The target is acetolactate synthase from Pontibaca methylaminivorans, or possibly one domain of it.

Target sequence: MASGPYAVPSGQPVELHEVLTDDAPGELWLRFRFIAPEMGAADAEDSAADTAFLCKEVALPYMAAYGLDPARIVISFSEIETPFGEPASGIAQLFESFLPQSSDCIWEGL

Starting nanobody, numbered sequentially along the chain: QVQLVETGGGLVQPGGSLRLSCTASGFSISYQIMTWYRQAPGKQRELVAVIDGSGSRTNYTDSVRGRFTISRDNTKNMVYLQMNSLKPEDTAVYYCNVVPLDSWGQGTQVTVSS

Backbone model:
């Protein structure tokens, strides 16, 4: 499985930086953290569509390949690499949460 | 600098056991999905085992299920593969890896022969 670059709908470059597991809410969450250096110039709706694409085309295959059954998938973009859990003031970021169902990712839009 | 170092391989007879170790440096394995892969001569590298960040969830390729056990010690930054009931078909170089890093170390040779 490759870390990138991925061909997303907007055409912007994205690279998978890190995949984390988190079961603090009592169920497994997978966090797919991407670096998207051009997201500041991209349309916000295009970046959101890119995350939905990445959930379906990257996260679901990871789940299947590794036999993981998460309750939630979080796809994040960050303009530059940031440590997980630290403030990212002044850095463009986007976080989108999905419910994995069979072969699809249901956007939670919250 | 991210580095993963595999140890514990060797020559063993069929039915024997080995325990592989993977020492990570340059990053913490906490919260990371860790894996073992193997590559036999002339074959593609194949996934063997997976463990989630806490160690509460694991998975295995069918050919090793019930014989191999992946485990981790996050305080030592180490991952293990306990291999029991070894078969000649398990002969390979074994590598640990962190998802999604696609950078491979030297691996550790396991040879199972009668």
């Amino acid at each position: 499985m490759a870390s990138g670059p991925y061909a997303v709908p907007s055409g912007q470059p994205v690279e998978l930086h890190e995949v984390l597991t988190d079961d603090a809410p009592g169920e497994l969450w997978l966090r797919f953290r991407f670096i998207a250096p051009e997201m500041g110039a991209a349309d916000a709706e295009d970046s959101a569509a890119d995350t939905a694409f990445l959930c379906k085309e990257v996260a679901l295959p990871y789940m299947a390949a590794y036999g993981l059954d998460p309750a939630r998938i979080v796809i994040s973009f960050s303009e530059i690499e940031t440590p997980f859990g630290e403030p990212a003031s002044g850095i463009a970021q986007l976080f989108e949460s999905f419910l994995p169902q069979s072969s699809d990712c249901i956007w939670e839009g919250l | 600098q991210v580095q993963l170092v595999e140890t514990g391989g060797g020559l063993v007879q069929p039915g024997g056991s080995l325990r592989l170790s993977c020492t990570a440096s340059g990053f913490s394995i906490s919260y990371q999905i860790m894996t073992w892969y193997r590559q036999a001569p002339g074959k593609q590298r194949e996934l063997v085992a997976v463990i989630d960040g806490s160690g509460s969830r694991t998975n295995y390729t069918d050919s090793v299920r019930g014989r191999f056990t992946i485990s981790r010690d996050n305080t030592k930054n180490m991952v293990y593969l306990q291999m029991n009931s070894l078969k000649p078909e398990d002969t390979a170089v074994y590598y640990c890896n962190v998802v999604p890093l696609d950078s491979w170390g030297q691996g550790t040779q396991v040879t199972v022969s009668s």

All structures and outcomes described here were computed, and none was measured in an experiment.

The first mutant, S54T with R57S in the nanobody's CDR2, underperformed the starting design in silico. S54 had only grazed target T21 and D23, while R57 had rested against target L28. A serine may be too short to reach that leucine, but the mutant could not be placed reliably on the target. The starting design remained the template.

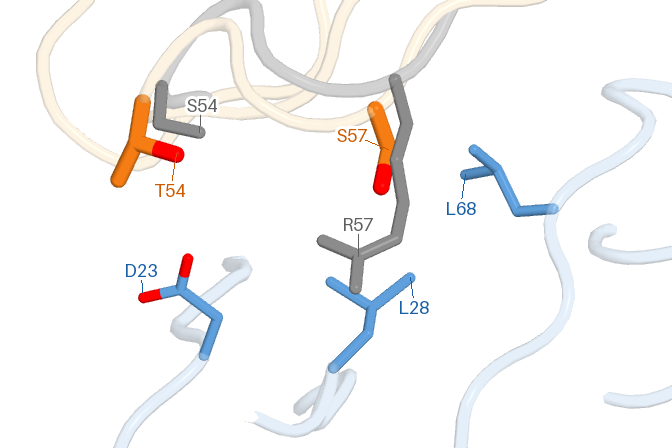
R57S and S54T near target D23, L28 and L68, with old side chains in gray, new ones in orange and target residues in blue. In every panel, a dashed line is a polar contact in that particular model; only those that persist from model to model count as bonds in the text.

Y31H in CDR1 with P100Y in CDR3 was predicted to bind far worse. Both positions had met the same target strand: Y31 lay against L20 and hydrogen-bonded through its backbone to T21, and P100 covered L16 through V19. No trustworthy complex emerged, and the loss could not be divided between the mutations.

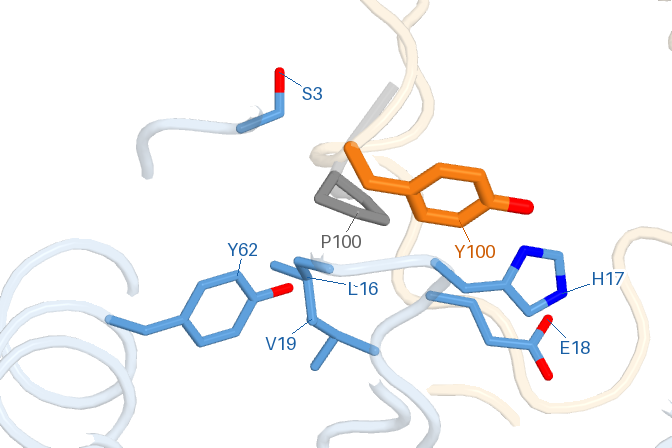
P100Y beside target L16 through V19 and Y62.

The pair I33L and G53R was far inferior by the score. In the template, CDR1's I33 touched target T21 and L68, and the backbone of CDR2's G53 hydrogen-bonded to T21. Glycine allows close approaches and backbone angles that arginine may not, although the mutant's placement was too uncertain to confirm this.

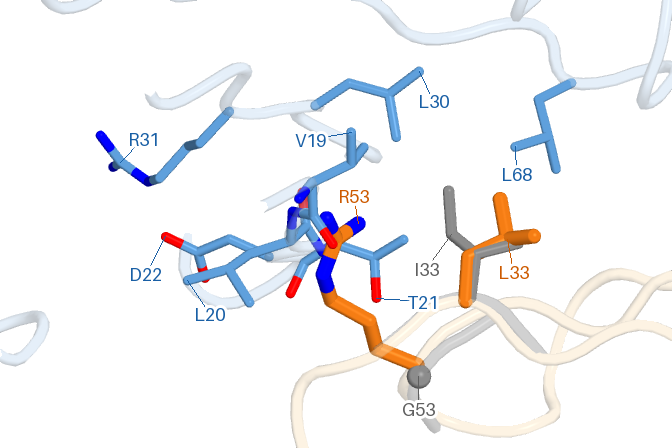
I33L and G53R laid onto the template's pose, near target L20, T21, L30 and L68.

Predicted binding was sharply reduced by R57N with P100F. The first shortened the side chain that had reached target L28, and the second put a bulky aromatic ring where a compact proline had met the target strand. The new contacts could not be established.

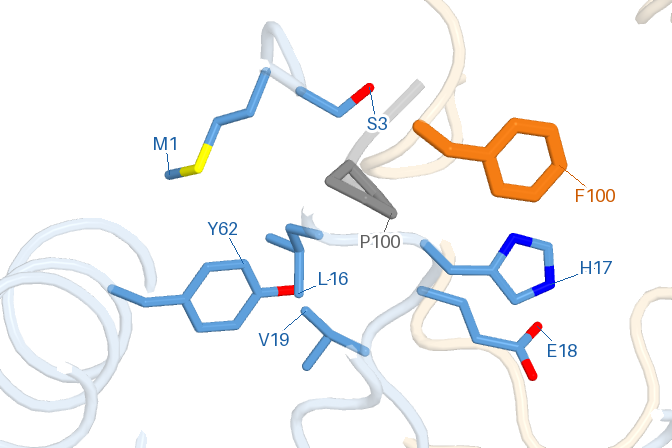
P100F next to target L16 through V19 and Y62.

Y31R with P100S was predicted to be highly damaging and gave no dependable binding mode. Rings that had lain against target L20 and L16 through V19 gave way to more polar, flexible residues, which plausibly suited that surface less well.

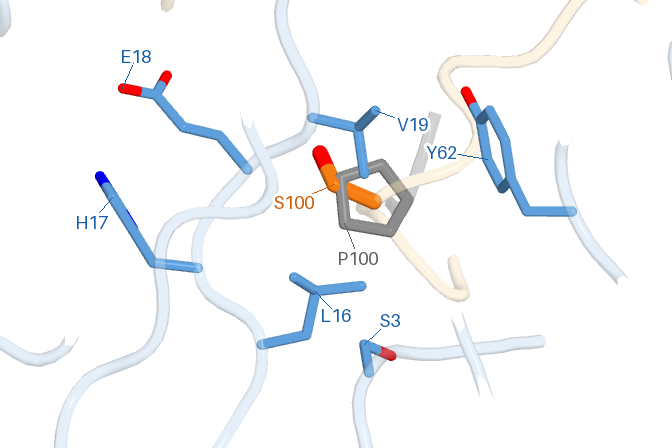
P100S with target L16 through V19 and Y62.

The CDR2 mutant G53Y with R57K underperformed by a wide margin in silico. Lysine kept the positive charge near target L28, whereas tyrosine added considerable bulk where the glycine backbone had bonded to target T21. Crowding there was a reasonable suspicion, but the docking was uncertain and neither mutation was tested alone.

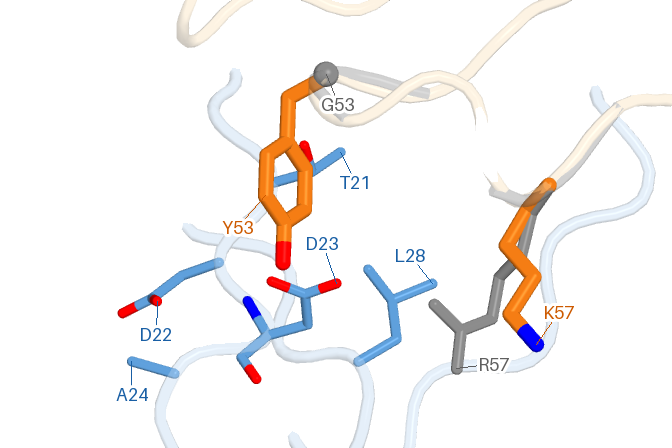
R57K and G53Y overlaid on the template's pose, near target T21, D23 and L28.

S54W with P100L was predicted to bind much worse. Tryptophan replaced a serine at the fringe of target T21 and D23, and leucine replaced the proline on the target strand. Both added hydrophobic surface, but that did not produce a convincing complex.

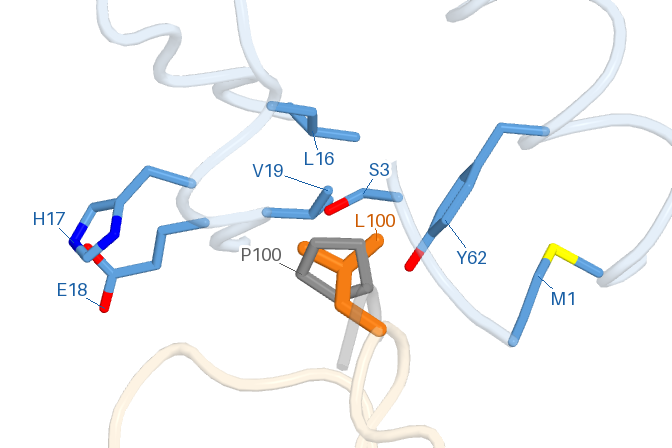
P100L alongside target L16 through V19 and Y62.

Combining V50F and P100I also gave a far inferior score. V50, in CDR2, had sat against Y66 of the target helix, a residue also enclosed by the binder's T35, Y37, L47 and V99. Phenylalanine may have overfilled that space, but no arrangement was resolved, and the loss of proline could equally have been responsible.

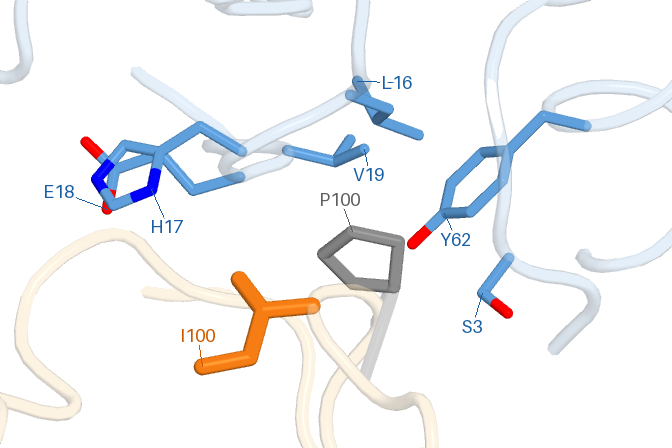
P100I facing target L16 through V19 and Y62.

With S54D alone, predicted binding was reduced. The serine had made only glancing contact with target T21 and D23, and the mutant had no well-defined position. Repulsion from D23 was a possible cost of the aspartate in this particular loop.

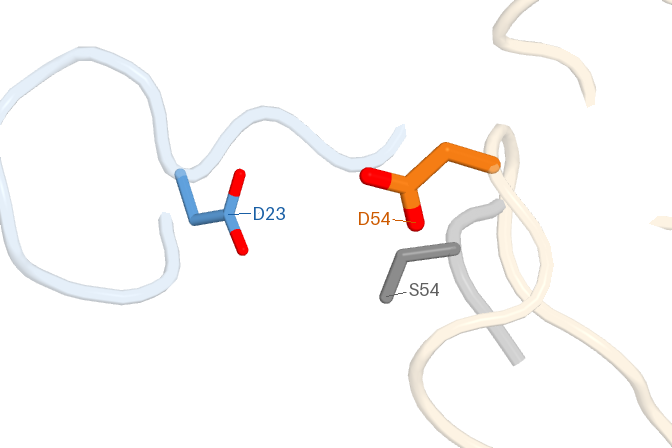
S54D and target D23.

The single mutation P100V was predicted to be severely damaging. Valine is hydrophobic and close to proline in size, yet the fit against target L16 through V19 was no longer reliably modelled. This suggested that proline's ring, which restrains the backbone, held the short CDR3 in a shape suited to the strand.

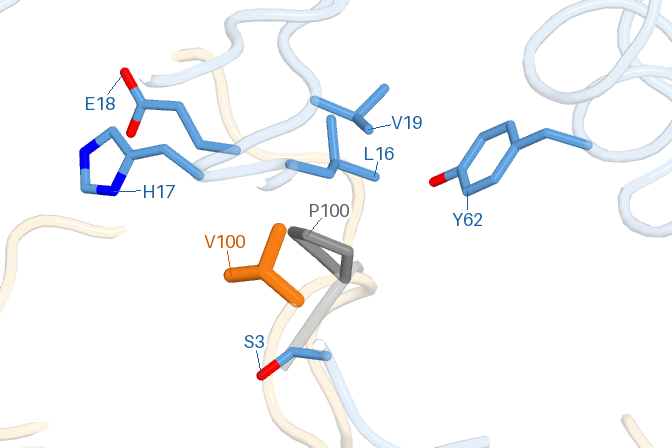
P100V by target L16 through V19 and Y62.

T35S with R57S fell far below the template in silico, with no credible complex. T35, in CDR1, had touched target Y66, and serine lacks its methyl group. Since R57S had cost less when paired with S54T, the larger drop hinted that this methyl mattered, though T35S was not isolated.

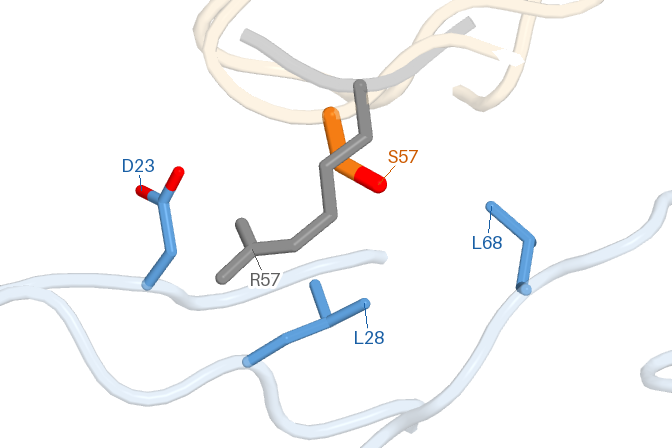
R57S near target D23, L28 and L68.

Q32L in CDR1 was predicted to bind worse. Glutamine had lain against target L20, so leucine might have seemed a natural partner, but the mutant's placement was doubtful. The acidic target E18 is also nearby and may favor a side chain that can donate hydrogen bonds.

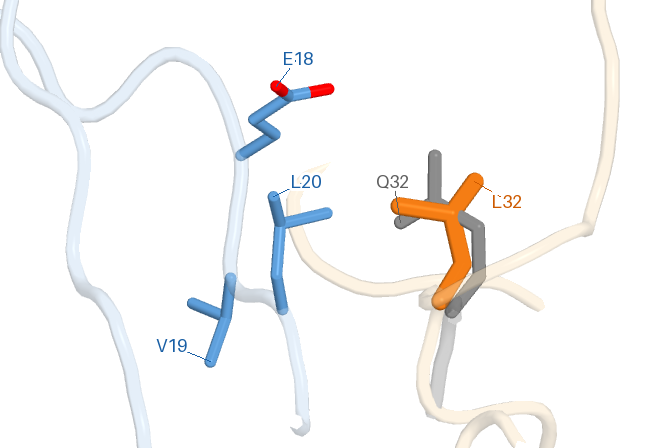
Q32L beside target E18, V19 and L20.

P100T greatly reduced predicted binding and left the complex poorly defined. Threonine, like valine, did not stand in for proline on target L16 through V19. Aromatic, aliphatic and polar replacements had now all appeared in heavy losses, consistent with a need for proline's own geometry.

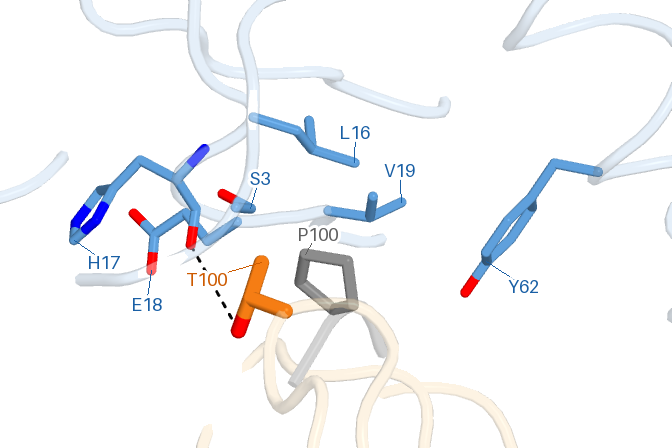
P100T with target L16 through V19 and Y62.

L101N in CDR3 outperformed the starting design in silico and became the template. Neither leucine nor asparagine kept a steady contact with the target, so the contacts did not explain the gain. An indirect effect on the loop carrying P100 was possible.

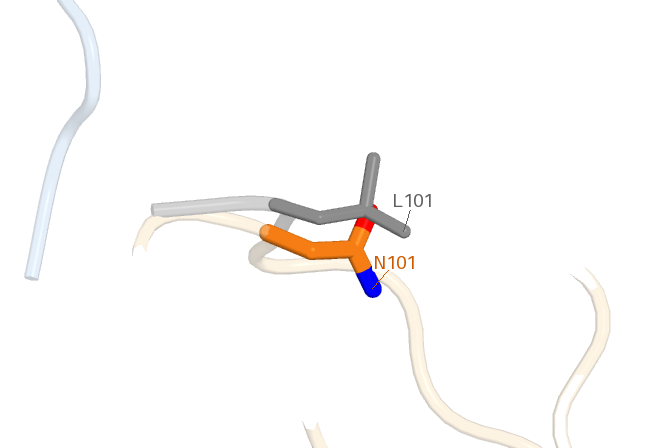
L101N, with no target residue close enough to be drawn.

Q32R with D52L, made on the L101N template, was predicted to bind better. In that template Q32 hydrogen-bonded to target E18; arginine formed a salt bridge there and also lay against target L20. In CDR2, D52 had touched target T21 while holding a negative charge close to target D23. Leucine removed that charge, kept the T21 contact and reached target L28 and L68, a nonpolar patch suited to it.

Elsewhere, the backbone of S54 gained a hydrogen bond to target D23, while I33 lost target L68 and P100 lost target H17. Both mutations made chemical sense, but their contributions were not separated. They were carried forward together.

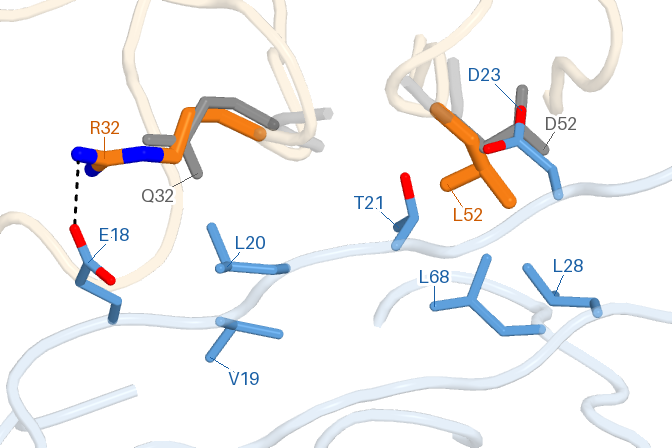
D52L and Q32R among target E18, L20, T21, D23, L28 and L68.

The CDR2 pair S54D and G55P was superior by the score and joined the template. The local contacts did not account for this. S54 had hydrogen-bonded to target D23 through both backbone and side chain, and aspartate traded those bonds for a nearby like charge. G55 had only brushed D23, and proline made no lasting target contact. Meanwhile, R57 came to rest on target D23 and Y31 lost target L20.

Proline may have stiffened the turn, and R57 may have offset the repulsion. S54D alone had been unfavorable in the starting design, so its effect may depend on its neighbors, or it may have been a cost that G55P outweighed.

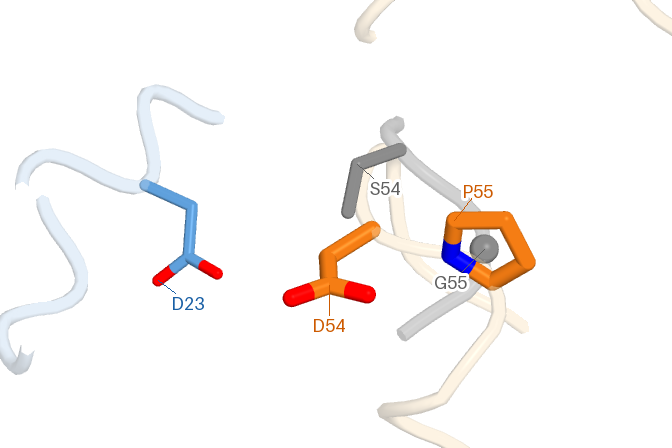
S54D and G55P next to target D23.

Predicted binding was reduced by R32N with I33M in CDR1, and the template was kept. Asparagine gave up arginine's salt bridge to target E18 and only skimmed E18, V19 and L20. Methionine retained target T21 and added Y66 and L68, while the binder's Y31 gained target L20 and F84. The lost charge pair probably outweighed this extra packing, although methionine could have carried a cost of its own.

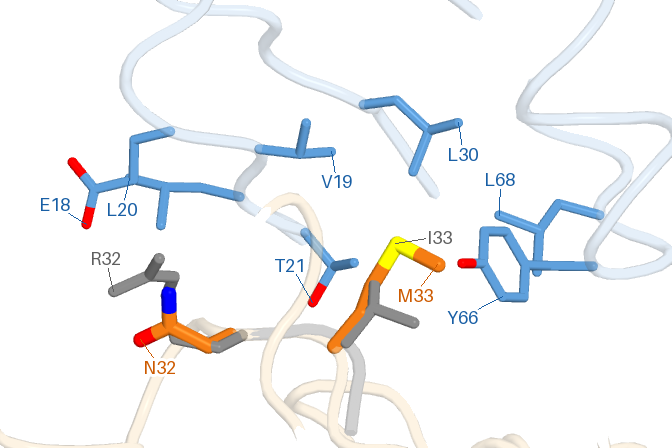
I33M and R32N near target E18, L20, T21, Y66 and L68.

D102K in CDR3 was predicted to be advantageous and was kept. Aspartate had made faint contact with target M1, A2 and S3, and lysine was only marginally in touch with target H17. These contacts explained little, though reversing the charge may have suited an acidic target at longer range.

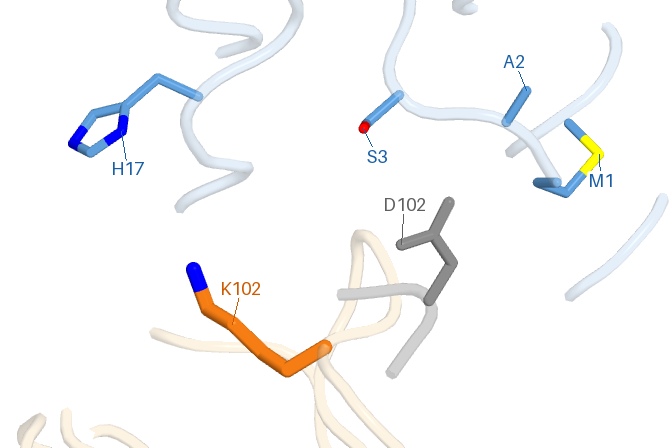
D102K with target M1, A2, S3 and H17.

The best design carried Q32R, D52L, S54D, G55P, L101N and D102K. It far outperformed the starting nanobody in silico, and its interface was modelled with confidence.

Final sequence: QVQLVETGGGLVQPGGSLRLSCTASGFSISYRIMTWYRQAPGKQRELVAVILGDPSRTNYTDSVRGRFTISRDNTKNMVYLQMNSLKPEDTAVYYCNVVPNKSWGQGTQVTVSS

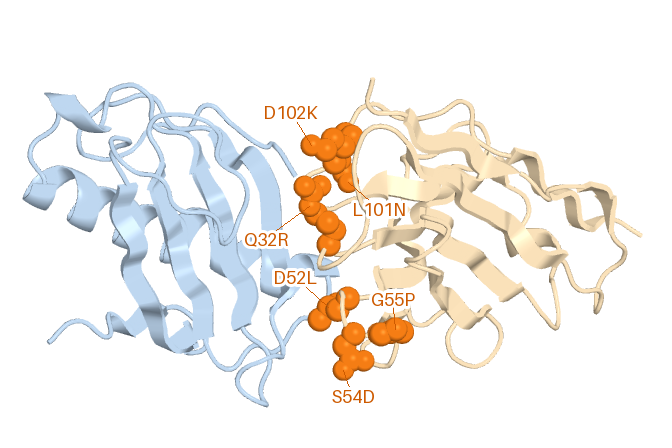
The final complex, with the target in pale blue, the binder in pale orange and the side chains that differ from the start as orange spheres.

The predictions favor a binder that holds both the target strand from L16 to T21 and the helix bearing Y62 and Y66. On the strand, the clearest preference is for proline at binder position 100, which in the final design met target L16, E18, V19 and Y62. The backbones of Y31 and G53 bond to target T21, with I33 packed beside it. Position 32 appears to want a long, positive side chain that pairs with target E18 and covers L20.

On the helix, target Y66 sits among the binder's T35, L47, V50 and V99, with hydrogen bonds from Y37 to its side chain and from N59 to its backbone. Toward the target's loops, the predictions favor a hydrophobic residue at position 52 against L28 and L68, and arginine at 57, which finally formed a salt bridge with target D23 while touching L28. P55, N101 and K102 are worth retaining despite little direct contact, whereas D54 was favored only alongside P55 in the improved template.

Above all, the predictions argue against replacing P100. On weaker evidence, mostly from paired mutations, they also disfavor bulky residues at 50 and 53, leucine or asparagine at 32, and substitutions at 31, 33, 35 and 57.